# Fitting a minibinder to an anti-sigma factor antagonist

A methionine sits at the heart of this binding site, on a helix where nearby glycines leave room for a partner to come close. The target is an anti-sigma factor antagonist from unclassified Acidobacteriota, and the binder is a helical minibinder of 65 residues. Every structure and binding outcome here is computed, not measured.

Target sequence: MIFLIWYNLNRTKGSSQSIVLLMKEKAMINLEKKENPEKKGVIISVDGKIDTNGTEALREKIRESLDDVDLRFVIIDLAKCDFITSVGLGMLVGAHKKANAIGKKLAFVNLHKNIESIFRITNLYTFFNVSSKAGQVWGE

Starting binder: MSELEKFFDELYKEKDEDSELLKDAAYRLALYEAKREGLSEDEFARRVRRYYYEFKEFFRRWRRR

Computed backbone of the complex, before any changes:
Amino acid sequence: MIFLIWYNLNRTKGSSQSIVLLMKEKAMINLEKKENPEKKGVIISVDGKIDTNGTEALREKIRESLDDVDLRFVIIDLAKCDFITSVGLGMLVGAHKKANAIGKKLAFVNLHKNIESIFRITNLYTFFNVSSKAGQVWGE
Amino acid sequence: MSELEKFFDELYKEKDEDSELLKDAAYRLALYEAKREGLSEDEFARRVRRYYYEFKEFFRRWRRR
Repeated sequence: MIFLIWYNLNRTKGSSQSIVLLMKEKAMINLEKKENPEKKGVIISVDGKIDTNGTEALREKIRESLDDVDLRFVIIDLAKCDFITSVGLGMLVGAHKKANAIGKKLAFVNLHKNIESIFRITNLYTFFNVSSKAGQVWGE
Repeated sequence: MSELEKFFDELYKEKDEDSELLKDAAYRLALYEAKREGLSEDEFARRVRRYYYEFKEFFRRWRRR
């Protein structure tokens, strides 16, 4: 009883939690969306790691884009992403299937060698839509 | 029954196309890591199982919106 009370009091002081949250925000992921209305497309640029926390952030951005009735192409630019976990891979597989199910195209461009290696090792490279540039996805 | 045998028994029951894709991806990722890290058979089986269920969990989150 006293240990649990002591544990809860120290847990709520917050200093360690604040440091961890700041590190996660700075180290995890930065996502930028750029729309191209003429092509009905959006490019989501990933700067950081697609780890557990980065997976949830990226999934939300993809969902927003897939739910947008004005968009047909959702492009994930991985030029600044060199790390993906199994959780991230599973999320992207699901995103690909969802996009196909609703008649939209999810594609990946500018793969870092580390990401390309993981896609190829898992046999997901040919399952996903991979291109060199966004223009090849929506037809320029 | 070893963890590997139990895992394959569970996989044997799931035959749809999406499950086969996720099993293969999980197996290949775990095999790649097993060779680099020197995993025992039991460690390898647990890794395959973990990756498969992680793939399934996030795959299914798209269906829940």

In the starting model, the binder's second helix lies along the target from Ile121 to Phe127, while its third helix covers Met91 and its surroundings. Each candidate makes one or more substitutions in the parent, the best design so far, and is compared with it.

## 1. Candidate A25V

Is A25V harmful or helpful to the complex? Prediction: helpful.

Ala25, in the binder's second helix, rests against the target's Leu124. Valine keeps that contact and also reaches Thr122, suggesting that its branched, nonpolar side chain fills spare room. Some packing elsewhere is lost, including that of binder Leu22 on target Val93, but A25V is carried forward.

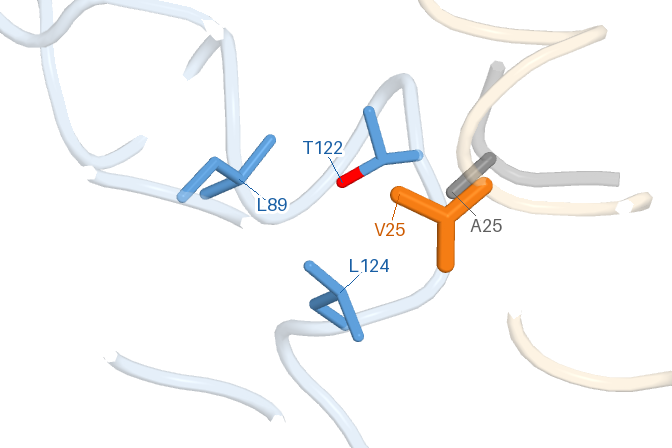
A25V beside target Leu89, Thr122 and Leu124, with the old side chain gray, the new one orange and target residues blue. Here and below, any dashes link polar atoms that lie close in one sampled model; a bond that most other predictions lack is treated as absent in the text.

## 2. Candidate D18N and E54I

True or false: D18N with E54I would outperform the parent. Prediction: false, the two would tie.

In the second helix, Asp18's salt bridge with target Lys97 becomes a hydrogen bond. In the third, position 54 trades a hydrogen bond to target Ser86 for nonpolar contact with Val87. These exchanges may be minor or may cancel out. The parent stays.

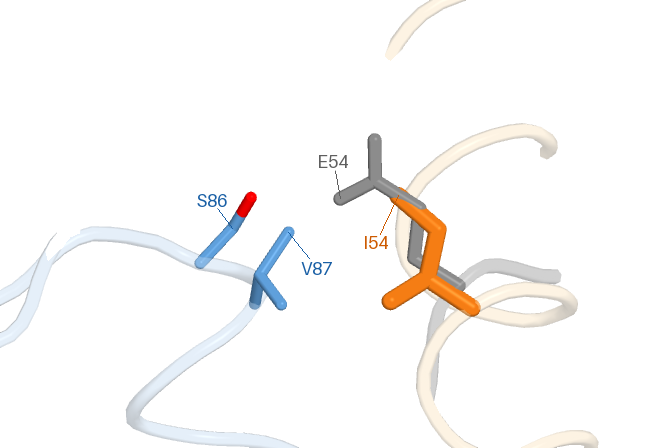
E54I near target Ser86 and Val87.

## 3. Candidate W62V

Is W62V an upgrade for binding? Prediction: no, it is a large downgrade.

Trp62 extends from the third helix across a broad target patch that includes Ile62, Leu66, Met91 and Gly94, and it hydrogen bonds to Met91's backbone. Valine's side chain offers neither that surface nor a hydrogen bond donor, which probably explains why the variant cannot be placed reliably on the target. Trp62 stays.

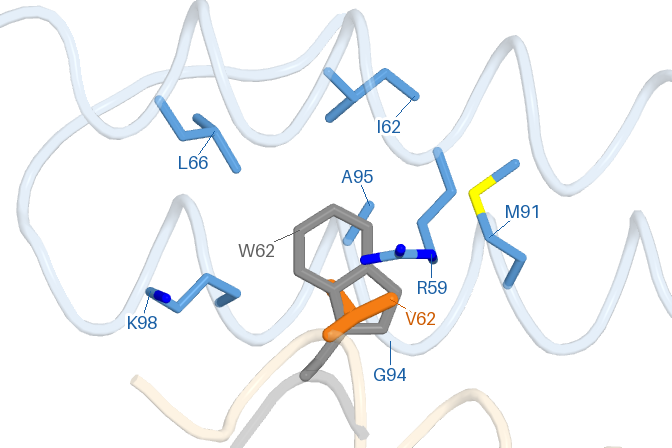
W62V among target residues including Ile62, Leu66, Met91 and Gly94.

## 4. Candidate R28H and Y32L

Would R28H with Y32L cost the binder its grip? Prediction: yes, its grip would loosen sharply.

On the second helix, Arg28 lies along target Ile121, Thr122 and Asn123, and Tyr32 also meets Ile121. The variant has no convincing bound arrangement and is dropped. The shorter side chains may fail to reach this patch, though either substitution could be responsible.

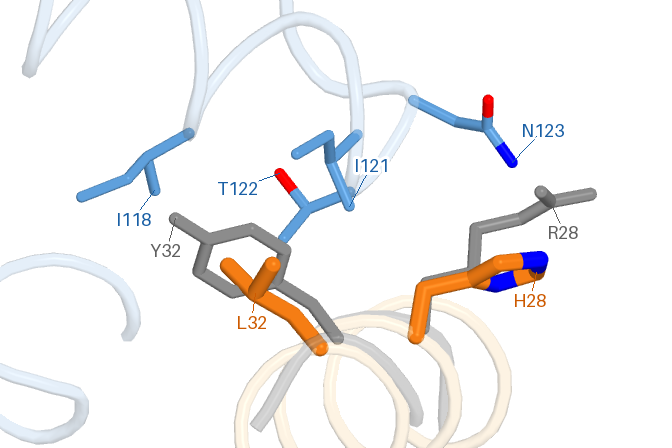
R28H and Y32L beside target Ile118, Ile121, Thr122 and Asn123.

## 5. Candidate R28L and F58Y

Do R28L and F58Y together help or harm the complex? Prediction: they harm it greatly.

Leucine removes Arg28's length and charge. In the third helix, tyrosine adds a hydroxyl to Phe58, whose ring sits against target Thr55, Arg59, Val87, Gly90 and Met91. Lost reach or crowding could matter, but the modelled complex is too uncertain to say. Neither is kept.

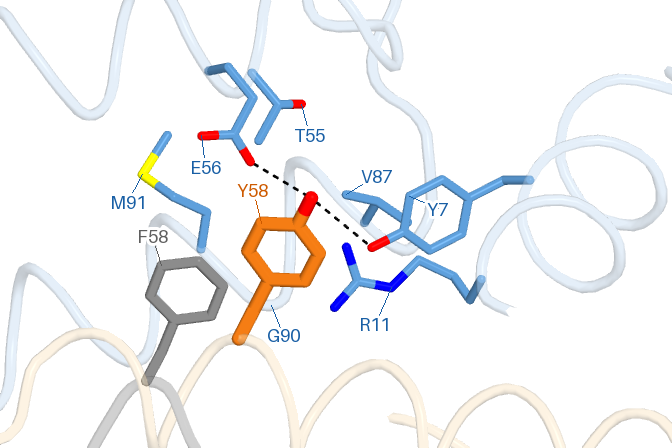
F58Y with target residues including Thr55, Val87, Gly90 and Met91.

## 6. Candidate V25N and E54I

True or false: V25N with E54I would beat the parent. Prediction: false, it would fall far behind.

Asparagine puts a polar amide where Val25 meets target Thr122 and Leu124, and isoleucine cannot keep Glu54's hydrogen bond to target Ser86. No dependable binding geometry emerges. Since E54I is part of the tie in candidate 2, V25N is the likelier culprit, although it is not tested alone. The parent stands.

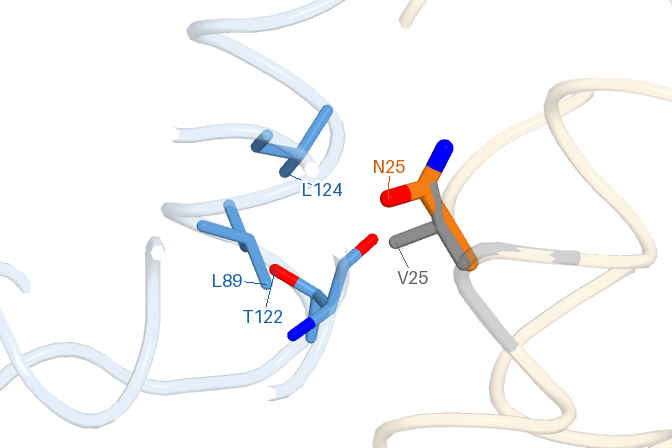
V25N, with the variant laid onto the parent's pose, near target Leu89, Thr122 and Leu124.

## 7. Candidate R28V and L29V

Is R28V with L29V a step up from the parent? Prediction: no, it is a long step down.

Binder Leu29 touches target Ser86 and Thr122, next to the stretch that Arg28 covers. Valines shorten both side chains and are less suited to a helix, so packing or helix stability may suffer. The variant's position on the target is unresolved, and it is discarded.

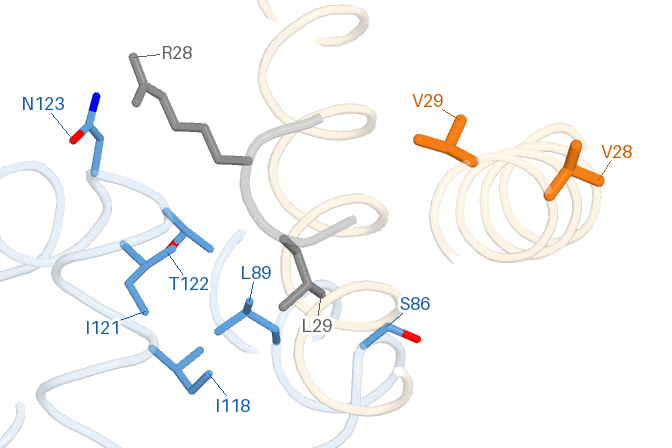
R28V and L29V, with the variant laid onto the parent's pose, near target Ser86, Ile121, Thr122 and Asn123.

## 8. Candidate F58E

If the F58E variant were made, would it lose grip? Prediction: no, its grip would tighten greatly.

Phe58's ring lies against the target's positively charged Arg59. Glutamate forms a salt bridge with that arginine while still resting on target Gly90 and Met91. Matching the charge appears to outweigh the losses, which include binder Arg61's salt bridge with target Glu56 and binder Trp62's contact with target Leu66. F58E joins the parent.

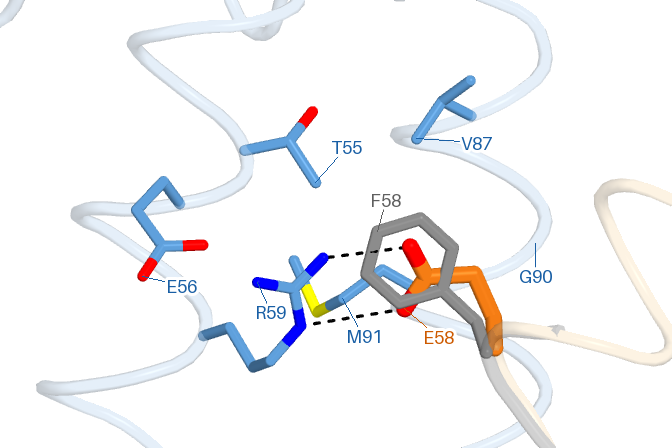
F58E among target residues including Glu56, Arg59, Gly90 and Met91.

## 9. Candidate F55K

Is F55K helpful or harmful? Prediction: very harmful.

Phe55, in the third helix, covers target Ser86 and Gly90. Lysine still touches Gly90 and adds a hydrogen bond to Ser86, so the contacts alone do not explain the drop. One possibility is the cost of partly burying a positive charge with no acidic partner. Phe55 stays.

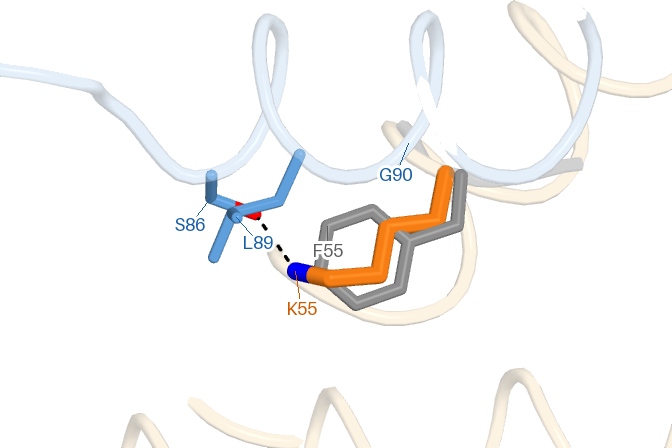
F55K, with the old binder laid onto the new pose, beside target Ser86, Leu89 and Gly90.

## 10. Candidate F55Q and R63F

True or false: F55Q with R63F would bind better than the parent. Prediction: true.

Gln55 hydrogen bonds to target Ser86 and touches Gly90, as lysine does, but without a charge. Farther along the third helix, Arg63 has no lasting target contact, whereas Phe63 lies against target Lys97 and Lys98, whose long carbon chains can support a ring. Binder Tyr51 also gains a backbone hydrogen bond with target Ser86, while binder Glu54 loses its bond to that serine. The credit cannot be divided, and both substitutions are kept.

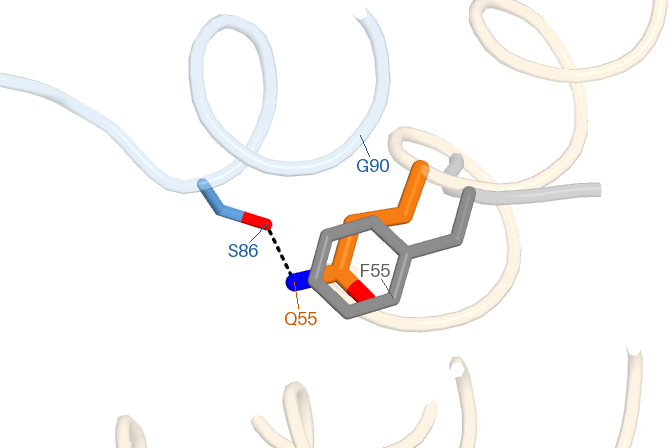
F55Q beside target Ser86 and Gly90.

## 11. Candidate F59L

Is F59L an upgrade over the parent? Prediction: no, it is a steep downgrade.

Phe59, in the third helix, spans target Val93, Gly94 and Lys97. The smaller leucine only grazes Ser86 and Gly90. Binder Val25 also loses contact with target Leu89, and Tyr51's backbone hydrogen bond disappears. In this setting, removing the ring seems to unsettle the fit, and the parent is unchanged.

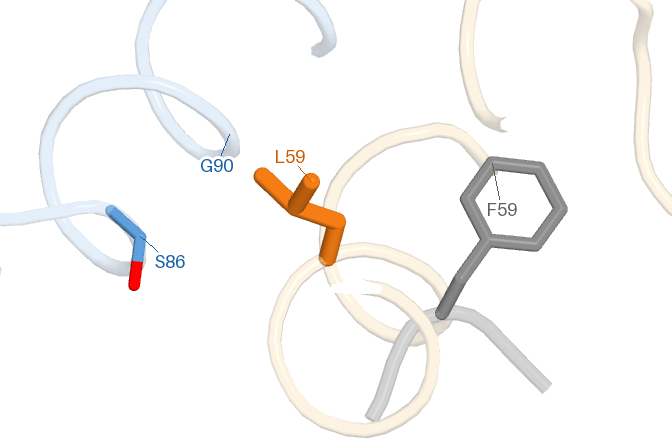
F59L, with the old binder laid onto the new pose, near target Ser86 and Gly90.

## 12. Candidate E57R

Would E57R loosen the binder's hold? Prediction: no, its hold stays about the same.

Glu57, in the third helix, makes no consistent target contact, and arginine merely brushes target Val87. Binder Arg61 regains its salt bridge with target Glu56, while binder Val25 parts from target Leu89. Position 57 looks peripheral, and E57R is not adopted.

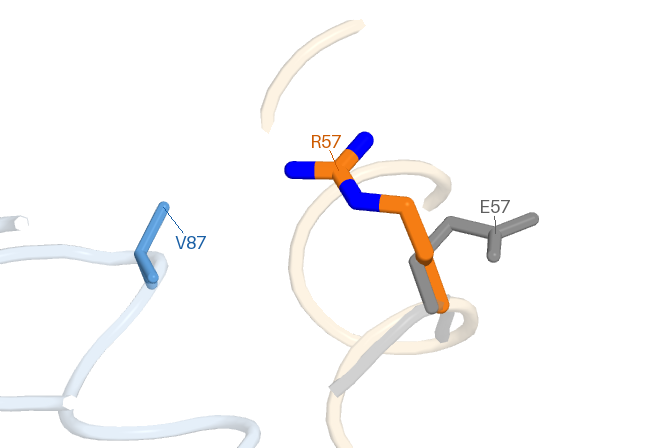
E57R near target Val87.

## 13. Candidate E57R and F59L

Is E57R combined with F59L harmful or helpful? Prediction: neither, it is roughly neutral.

Here Leu59 holds on to target Gly94, though not Val93 or Lys97, and Arg57 again skims Val87. Binder Asp18, Glu54 and Arg61 gain interactions with target Lys97, Ser86 and Glu56, respectively, which may offset the missing ring. The separate effects do not simply add up. The parent remains.

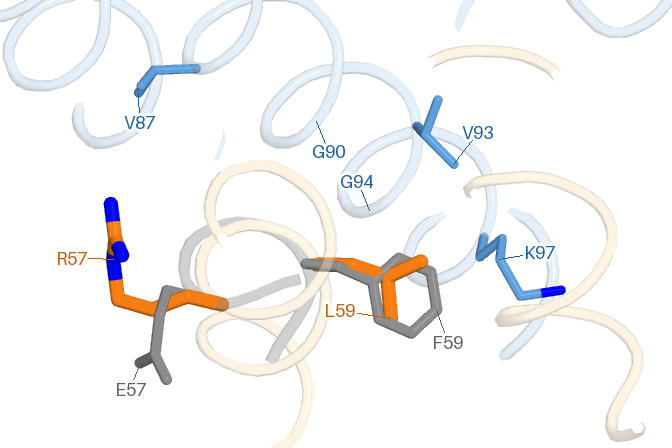
F59L and E57R with target Val87, Gly90, Val93, Gly94 and Lys97.

## 14. Candidate D16S and S19A

True or false: D16S with S19A would outperform the parent. Prediction: false, they would finish about level.

Binder position 16 lies in a loop and position 19 in the second helix. Neither engages the target steadily before or after, so removing a charge and changing small side chains here plausibly matters little. Neither substitution is retained.

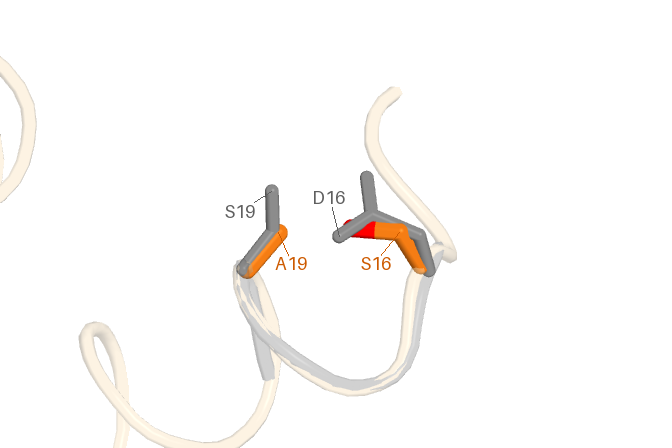
D16S and S19A, with no target residue close enough to be drawn.

## 15. Candidate F7V and F59L

Is F7V with F59L an upgrade for binding? Prediction: yes, it is an upgrade.

Position 7, in the binder's first helix, has no stable target contact as either residue. Leu59 keeps only Gly94 of Phe59's target partners. Binder Asp18 gains packing against target Lys97, while Val25 and Tyr51 lose the same contacts as in candidate 11.

These contacts do not explain the gain. Given how F59L fares alone, F7V may alter how the binder's helices settle together so that leucine fits. Both are carried forward.

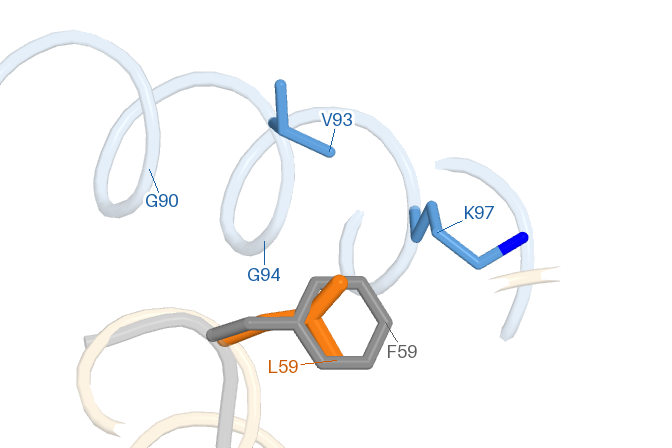
F59L beside target Gly90, Val93, Gly94 and Lys97.

## 16. Candidate Y51L

If the Y51L variant were made, would it lose grip? Prediction: yes, its grip would weaken severely.

Tyr51, in the third helix, leans on target Ser86. With leucine there, no trustworthy bound structure is found. That modest contact hardly accounts for such a loss, so the ring may also support the binder's own shape. Tyr51 stays.

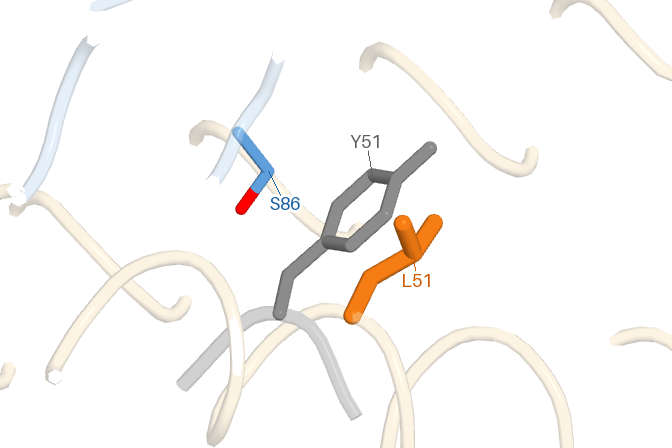
Y51L, with the variant laid onto the parent's pose, near target Ser86.

## The resulting design

The best design is candidate 15, which carries F7V, A25V, F55Q, F58E, F59L and R63F. It is predicted to bind far better than the starting binder, and its interface is modelled with confidence.

Final binder: MSELEKVFDELYKEKDEDSELLKDVAYRLALYEAKREGLSEDEFARRVRRYYYEQKEELRRWFRR

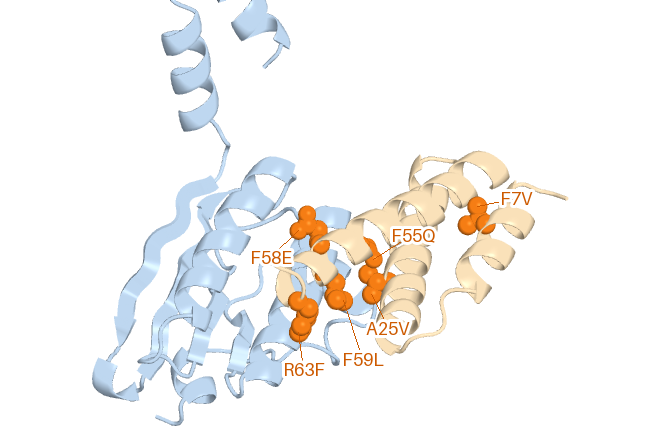
The whole final complex, with the target pale blue, the binder pale orange and side chains that differ from the start as orange spheres.

## What this target wants

On the binder's third helix, the predictions favor tryptophan at 62 over target Met91 and Gly94, an acidic side chain at 58 facing target Arg59, and tyrosine at 51 beside target Ser86. They also favor, as a pair, a neutral amide at 55 and an aromatic ring at 63 against target Lys97 and Lys98.

On the second helix, they favor a compact nonpolar valine at 25 against target Thr122 and Leu124. Arg28, Leu29 and Tyr32 look worth preserving, although they are only ever changed in pairs that include Arg28.

The predictions argue against shrinking Trp62 or Tyr51, placing lysine at 55 and, less certainly, making position 25 polar. Position 59 depends on its company: leucine is strongly disfavored alone, neutral with E57R and favored with F7V, so it is best judged together with the rest of the binder.